The target was an HPt (histidine phosphotransfer) domain-containing protein from Gammaproteobacteria. Its binding site was a largely helical surface of charged and aliphatic side chains, and the binder was a nanobody of 119 residues. Every structure and every effect on binding described here was computed, not measured.

Target sequence: MEAINIQFSVLQERYRNTMPEKRVVLEHAWELMCSDLKNPAGLKELFPLVHRLAGSASSYGFEHLGDAALRVHDILDRHRVRGGQLEPADVAALVHELKPQMEQLIQALALETDR

Starting nanobody: QVQLVESGGGLVQAGGSLRLSCAASGIIFSFSVMGWYRQAPGKERELVAGIGRSGRPLYYADSVKGRFTISRDNAKNTVYLQMNSLKPEDTAVYYCAALLAGEDFTKYWGQGTQVTVSS

Co-folded model of the target and the binder:
Amino acid sequence: MEAINIQFSVLQERYRNTMPEKRVVLEHAWELMCSDLKNPAGLKELFPLVHRLAGSASSYGFEHLGDAALRVHDILDRHRVRGGQLEPADVAALVHELKPQMEQLIQALALETDR
Amino acid sequence: QVQLVESGGGLVQAGGSLRLSCAASGIIFSFSVMGWYRQAPGKERELVAGIGRSGRPLYYADSVKGRFTISRDNAKNTVYLQMNSLKPEDTAVYYCAALLAGEDFTKYWGQGTQVTVSS
């Protein structure tokens, strides 16, 4: 039990050490989405990052981060981001809906990198 | 082929300043997220600062906030790290990196430049 808990703590710390890079890339993708609604590059970058965070963070014990990623993922899923291209007006609506949840996700990443 | 060439390292007294430069070639610099990493002896490489394509700083490690400033000049394909109020704890090899966004999350590294801060 003690040795298993030590091994998990090592895995958690290695996962935490990847969060500054995830934060930088996530914020960059979000910046692209907000700055150029006609450019699909931001959305194409954002979705895989959010999907991986939503799928992995809770498994490493980062429940708050995982929940924040899931909230963003659910919005992206409702707009069918995985399945197609969005028109600029639809991207604008998506950006508006995403903004408070993206701020929370970025905040959750910052909390883990500042510890 | 991607090339990142760091310069500006050296020996400096505590409280001093250095400016690191990283010249990039072989990538579309204006689309890349750029970062400065450092690695002290016996430690893992850590991200110190990151900057988006617009020139907006996106990240600073807590240990360098208020002392280090990342910037970029897209016309010169160069990223900079201005390091002020240097401490012995800042002694490390500093690496420039290009982070190519996308599914694969790819990093390209320079060879590094040594920064040594004496007390």
């Amino acid at each position: 039990m003690e040795a298993i808990n030590i091994q998990f703590s090592v895995l958690q710390e290695r996962y935490r050490n990847t969060m500054p890079e995830k934060r930088v890339v996530l914020e960059h993708a979000w910046e692209l989405m907000c700055s150029d609604l006609k450019n699909p590059a931001g959305l194409k970058e954002l979705f895989p990052l959010v999907h991986r965070l939503a799928g992995s963070a809770s498994s490493y014990g980062f429940e708050h981060l995982g929940d924040a990623a899931l909230r963003v993922h659910d919005i992206l899923d409702r707009h069918r981001v995985r399945g197609g291209q969005l028109e600029p007006a639809d991207v604008a609506a998506l950006v508006h809906e995403l903004k408070p949840q993206m701020e929370q996700l970025i905040q959750a990443l910052a909390l883990e990198t500042d510890r | 082929q991607v090339q990142l060439v760091e310069s500006g390292g050296g020996l400096v007294q505590a409280g001093g300043s250095l400016r690191l430069s990283c010249a990039a070639s072989g990538i579309i610099f204006s689309f890349s997220v750029m970062g400065w990493y450092r690695q002290a002896p016996g430690k893992e490489r850590e991200l110190v600062a990151g900057i988006g394509r617009s020139g907006r700083p996106l990240y600073y490690a807590d240990s360098v906030k208020g002392r280090f400033t990342i910037s970029r000049d897209n016309a010169k394909n160069t990223v900079y790290l201005q390091m002020n109020s240097l401490k012995p704890e800042d002694t490390a090899v500093y690496y420039c990196a290009a982070l190519l966004a996308g599914e694969d999350f790819t990093k390209y590294w320079g060879q590094g430049t040594q920064v040594t801060v004496s007390s």

Residues are numbered sequentially along each chain, not by an antibody scheme. In the starting design, which served as the first lead, CDR1 and CDR2 met around target His28, while CDR3 and the framework gathered around target Glu21.

In trial 1, Arg53Ser/Leu58Phe was predicted to reduce affinity. In CDR2, Arg53 had rested against target His28 and Leu32, and Leu58 against Glu27 and His28. The variant could not be placed reliably on the target, and neither substitution could be blamed individually.

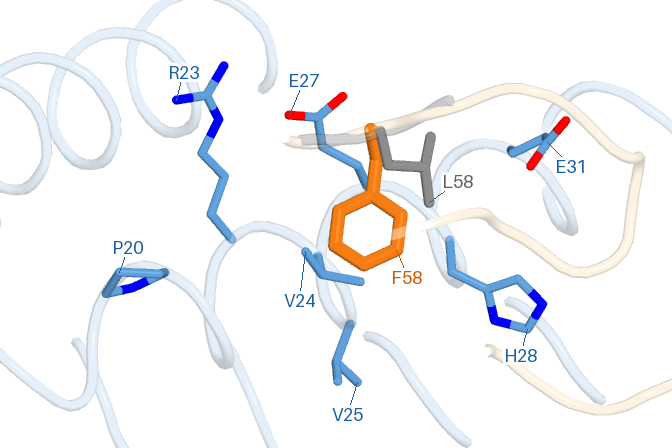
Leu58Phe is overlaid on the earlier pose near target Val24, Glu27 and His28, with the old side chain gray, the new one orange and target residues blue. Only one of the repeated predictions is pictured each time, with dashes for its possible hydrogen bonds; only those that persist from model to model count as bonds in the text.

With Arg56Thr/Lys107His in place in trial 2, the modelled nanobody engaged the target less well than the current lead did. Arg56 in CDR2 had formed a salt bridge with target Glu27, and Lys107 in CDR3 another with Glu21. No dependable binding mode emerged, plausibly because both positive charges were removed.

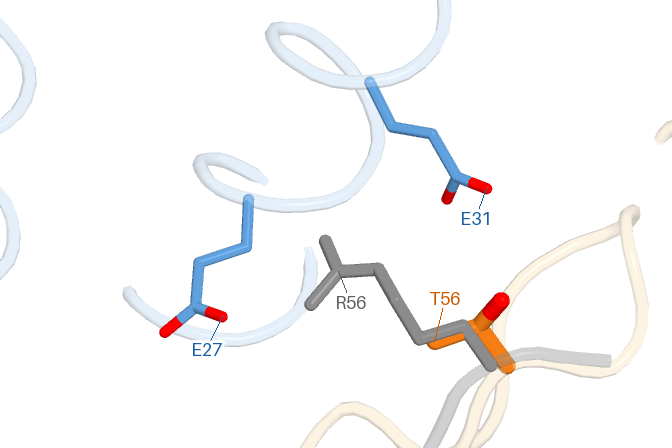
Arg56Thr is shown with target Glu27 and Glu31.

In trial 3, Arg53Ser alone was predicted to give a far better binder, and the variant became the current lead. Whereas arginine had only leaned on target His28 and Leu32, serine hydrogen-bonded to His28, with a backbone hydrogen bond as well. A short polar group apparently suited the histidine better. The result also implicated Leu58Phe in the loss in trial 1.

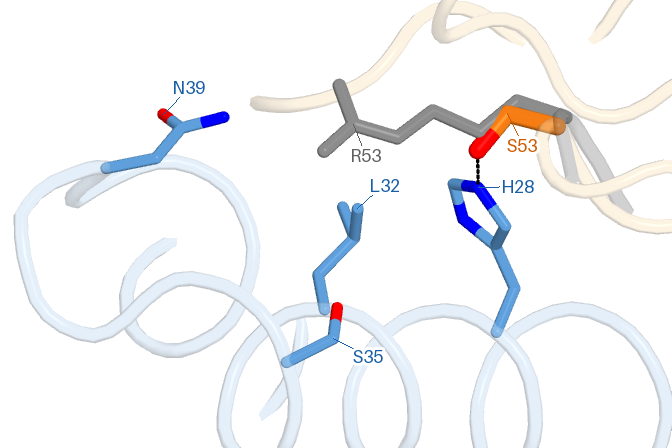
Arg53Ser is shown with target His28 and Leu32.

Incorporating Val33Phe/Leu100Tyr in trial 4 sharply reduced predicted affinity. Val33 in CDR1 had contacted target His28, while Leu100 in CDR3 had no consistent partner. The variant's placement was uncertain. An aromatic ring may have crowded His28, but the two substitutions were not separated.

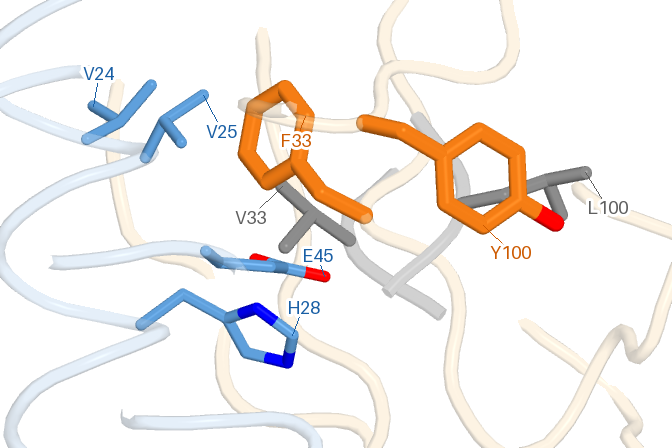
Val33Phe/Leu100Tyr is shown with target Val24, Val25, His28 and Glu45.

With Ala101Glu in trial 5, modelled binding was weaker than that of the current lead. This CDR3 alanine had touched target Glu45. Glutamate kept that contact, reached Val25 and Leu49, and formed a salt bridge with Arg52. The cost of placing a carboxylate beside an acidic residue and two hydrophobic ones may have outweighed the new bridge.

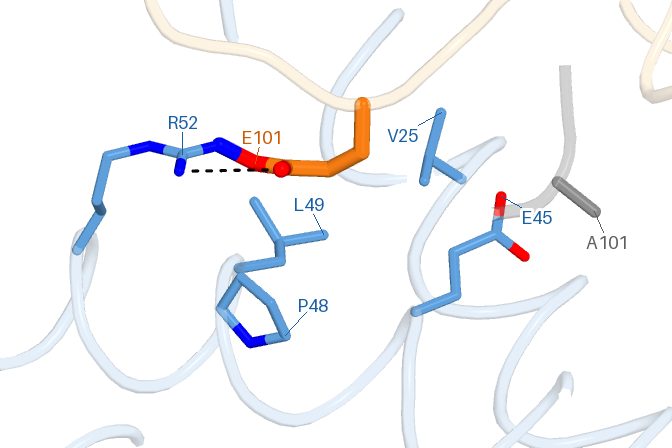
Ala101Glu is shown near target Val25, Glu45, Leu49 and Arg52, with the old binder overlaid on the new pose.

In trial 6, Ser32Trp was predicted to give a poorer binder. Ser32 in CDR1 had grazed target His28, but tryptophan found no lasting partner. Elsewhere, binder Leu99 gained contact with target Val25 and framework Tyr37 lost its packing against Glu21, suggesting a shift in how the nanobody sat.

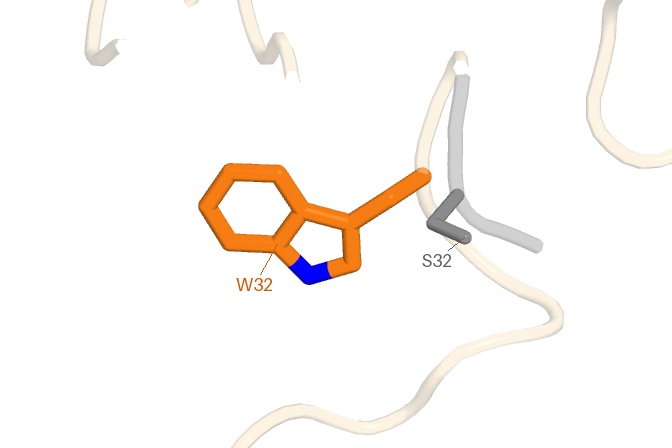
Ser32Trp is shown, with no target residue close enough to be drawn.

Introducing Gly50Asn/Arg56Phe into CDR2 in trial 7 greatly lowered predicted affinity. Gly50 had lain just within reach of target Val24, and Arg56 had by now bridged both Glu27 and Glu31. No convincing complex was obtained, which could reflect crowding at the glycine, loss of the charge, or both.

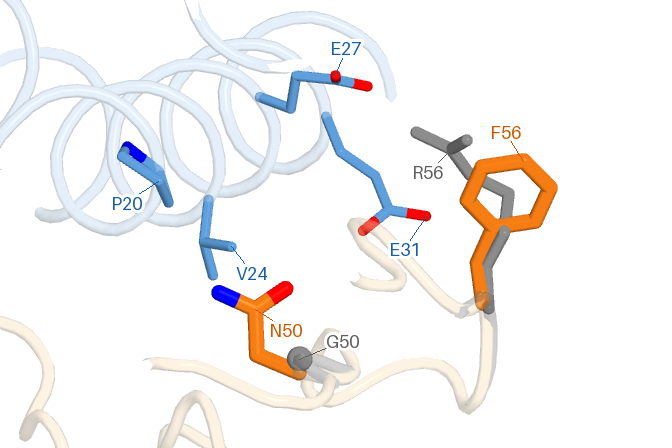
Gly50Asn/Arg56Phe is overlaid on the earlier pose near target Val24, Glu27 and Glu31.

With Glu103Arg in trial 8, the modelled nanobody engaged the target about as well as before, and the substitution was not retained. The CDR3 glutamate had made no persistent contact, and arginine only brushed target Arg52, so the charge here seemed to matter little.

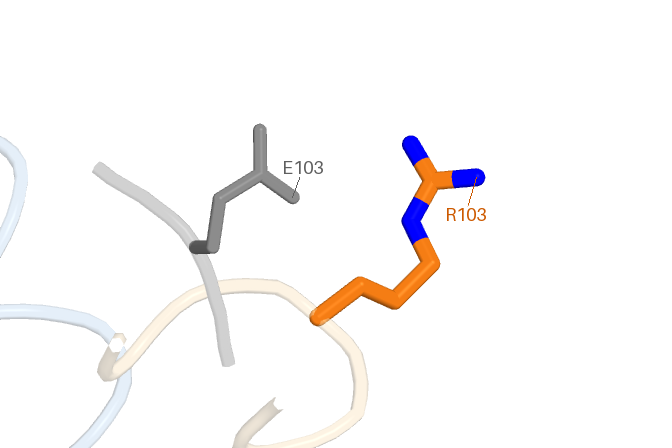
Glu103Arg is shown with the old binder overlaid on the new pose and no target residue near enough to draw.

In trial 9, Gly50Glu was predicted to give a far poorer binder. Glycine had made glancing contact with target Val24, whereas the variant had no well-defined pose. Both variants with a side chain at this position had now fared badly, suggesting little spare room there.

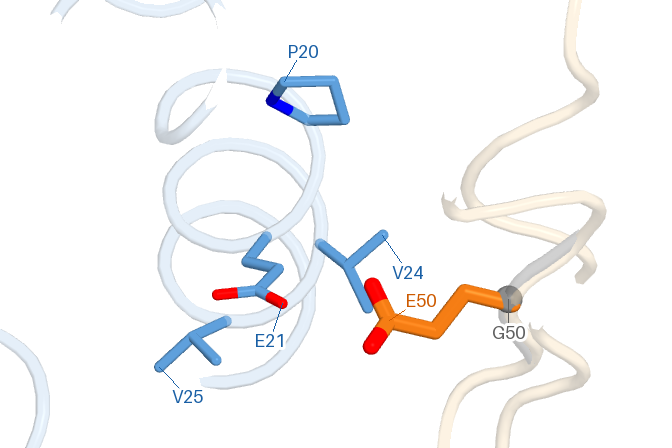
Gly50Glu is overlaid on the earlier pose near target Pro20, Glu21, Val24 and Val25.

Incorporating Val33Pro in trial 10 raised predicted affinity, and the substitution was carried forward. Proline, like valine, lay against target His28. A backbone hydrogen bond to His28 was lost at binder Ser53 and gained at Phe31, and binder Leu99 met target Val24. Because proline restricts the backbone, it may have helped by reshaping CDR1.

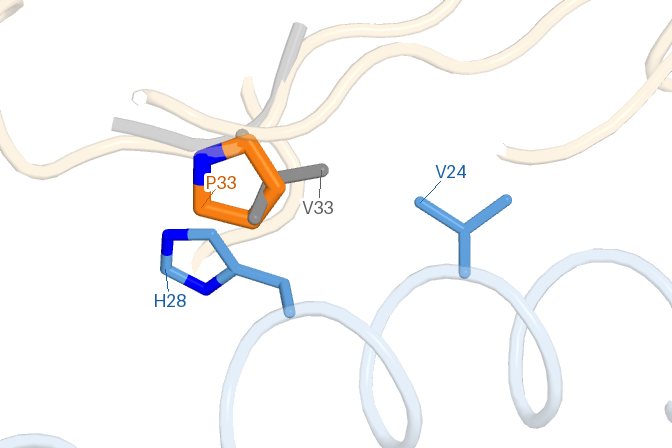
Val33Pro is shown with target Val24 and His28.

With Arg56Asn/Leu58Val in trial 11, modelled binding was far weaker. Arginine's salt bridges to target Glu27 and Glu31 gave way to a faint contact with Glu31. Leucine had covered target Val24, Glu27 and His28, but valine held none of them. Both replacements were probably too short, and a new contact between binder Pro57 and target Glu27 did not compensate.

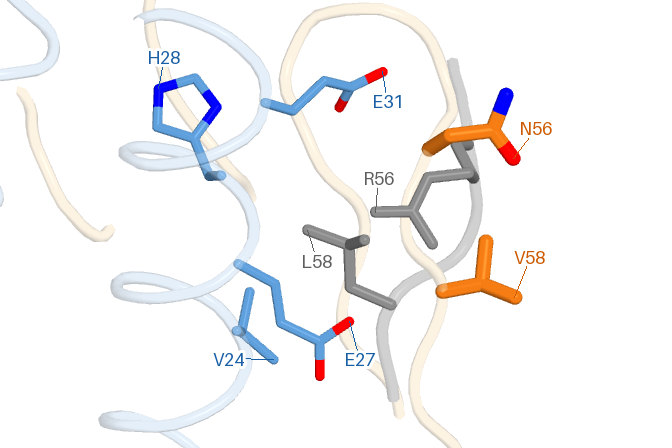
Arg56Asn/Leu58Val is shown with target Val24, Glu27, His28 and Glu31.

In trial 12, Pro33Ile/Phe105Pro was predicted to give a poorer binder. Isoleucine kept contact with target His28 and added Val25, but proline in CDR3 gave up phenylalanine's packing against Glu21, Lys22 and Val25. The hydrogen bond from binder Phe31 also vanished, as did the contacts of Leu58 with target Glu27 and Leu99 with target Val24. Either substitution could have been responsible.

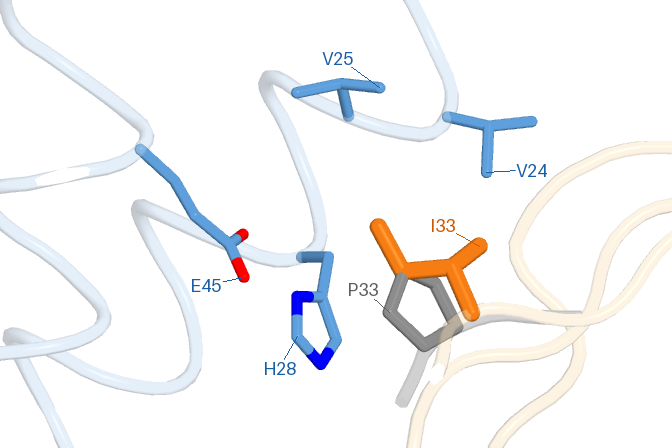
Pro33Ile is shown with target Val24, Val25 and His28.

Introducing Phe31Leu/Phe105Ile in trial 13 increased predicted affinity, and both substitutions entered the current lead. Leu31 in CDR1 preserved the backbone hydrogen bond to target His28. Ile105 kept phenylalanine's partners and added target Leu49. Binder Asp104 gained a salt bridge with target Arg52, while binder Leu99 and Asp62 reached Val25 and Asp114, respectively. Isoleucine may have fitted the aliphatic patch better, although its contribution was not isolated.

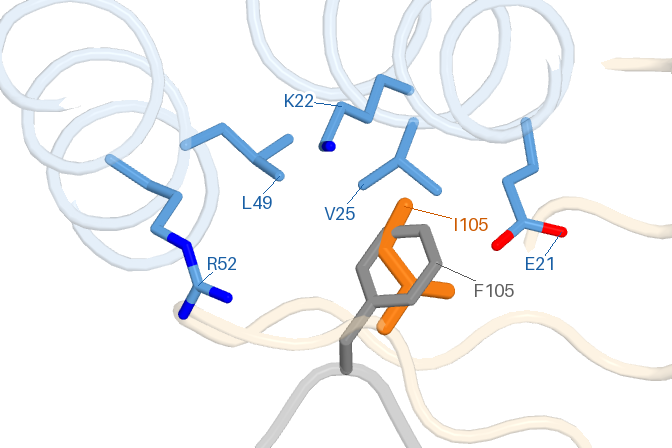
Phe105Ile is shown with target Glu21, Lys22, Val25, Leu49 and Arg52.

With Pro33His in trial 14, the modelled nanobody engaged the target far less well. Proline had sat against target His28, but the variant yielded no trustworthy pose. As with phenylalanine in trial 4, an aromatic ring may have been too bulky here.

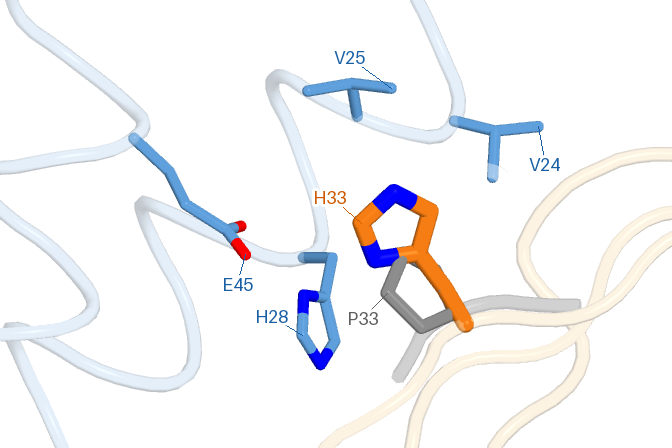
Pro33His is shown with target Val24, Val25 and His28.

In trial 15, Leu99Gly was predicted to give a far poorer binder. Removing this CDR3 side chain abolished its packing against target Val24 and Val25. The salt bridge from binder Asp104 was also lost, along with the contacts of Ile105 with target Glu21 and Asp62 with target Asp114, although Tyr37 regained its packing against Glu21. Leucine probably both covered the valines and braced the loop.

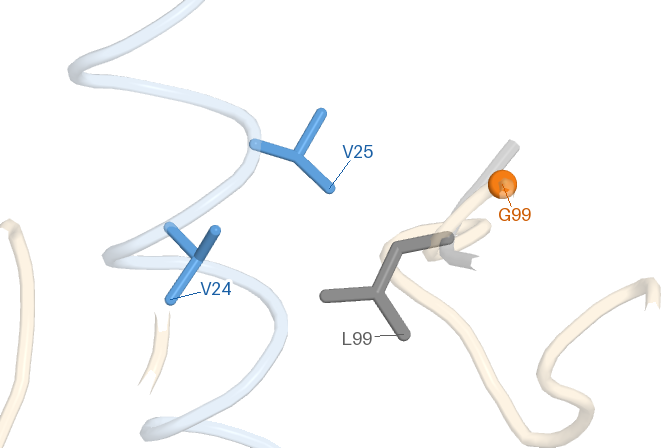
Leu99Gly is shown with target Val24 and Val25.

Incorporating Gly52Phe/Tyr59Thr in trial 16 severely reduced predicted affinity. In CDR2, Gly52 had skimmed target His28, and Tyr59 had lain across Pro20 and Arg23. The variant could not be positioned with confidence, perhaps because of added bulk beside His28 or loss of the tyrosine ring.

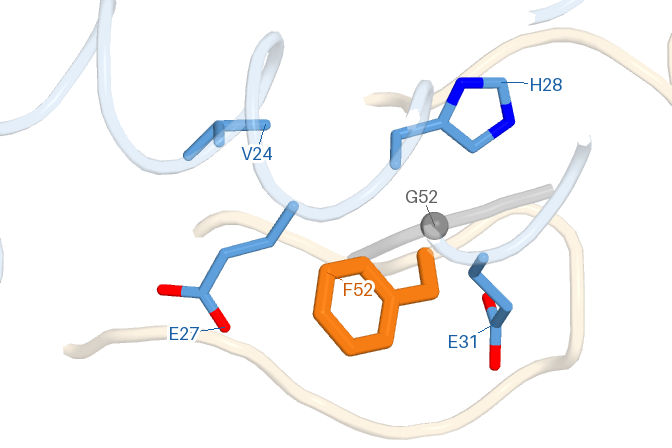
Gly52Phe is shown with target Val24, Glu27, His28 and Glu31.

With Leu58Ile/Tyr59Thr in trial 17, modelled binding was far weaker than that of the current lead. The original pair had covered target Pro20, Arg23, Val24, Glu27 and His28, and no reliable complex was found without them. Tyr59Thr was common to two large losses but was never tested alone, so isoleucine's branching near the backbone may also have contributed.

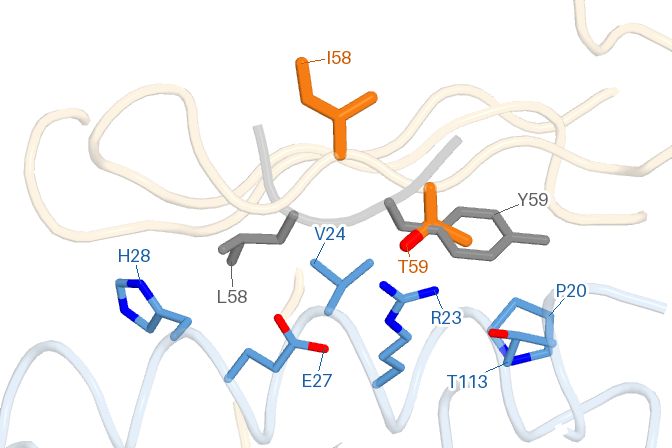
Leu58Ile/Tyr59Thr is shown with target Pro20, Arg23, Val24, Glu27 and His28.

In trial 18, Asp104His was predicted to leave binding essentially unchanged, and it was not retained. Histidine replaced the CDR3 salt bridge to target Arg52 with a hydrogen bond and packing, while binder Ile105 lost contact with target Leu49. The gains and losses apparently balanced.

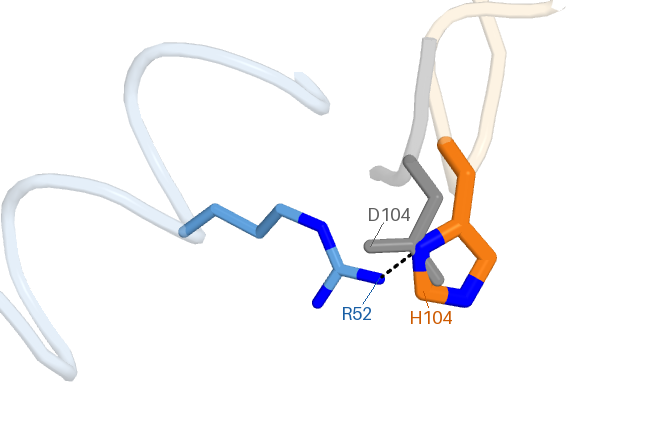
Asp104His is shown with target Arg52.

The best design overall was that of trial 13, which carried Phe31Leu/Val33Pro/Arg53Ser/Phe105Ile. Its interface was modelled with confidence, and it was predicted to bind far better than the starting nanobody.

Final nanobody: QVQLVESGGGLVQAGGSLRLSCAASGIIFSLSPMGWYRQAPGKERELVAGIGSSGRPLYYADSVKGRFTISRDNAKNTVYLQMNSLKPEDTAVYYCAALLAGEDITKYWGQGTQVTVSS

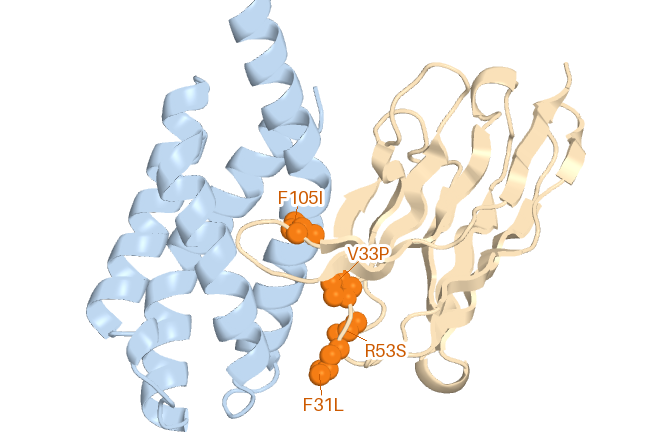
The final complex is shown with the target pale blue, the binder pale orange and the side chains that differ from the start as orange spheres.

Taken together, the predictions favored compact binder residues around target His28: a hydrogen-bonding serine at position 53, which gave the largest gain, and proline at 33. Over target Val24, Val25 and Leu49 they favored aliphatic side chains, most clearly Leu99 and, from paired substitutions, Leu58 and Ile105. Paired substitutions also supported keeping binder Arg56 opposite target Glu27 and Glu31, Lys107 opposite Glu21, and the ring of Tyr59 against Pro20 and Arg23. Binder positions 103 and 104 tolerated the changes tried. The predictions disfavored aromatic bulk at 32 or 33, glutamate at 101, replacement of Gly50 and removal of the side chain at 99.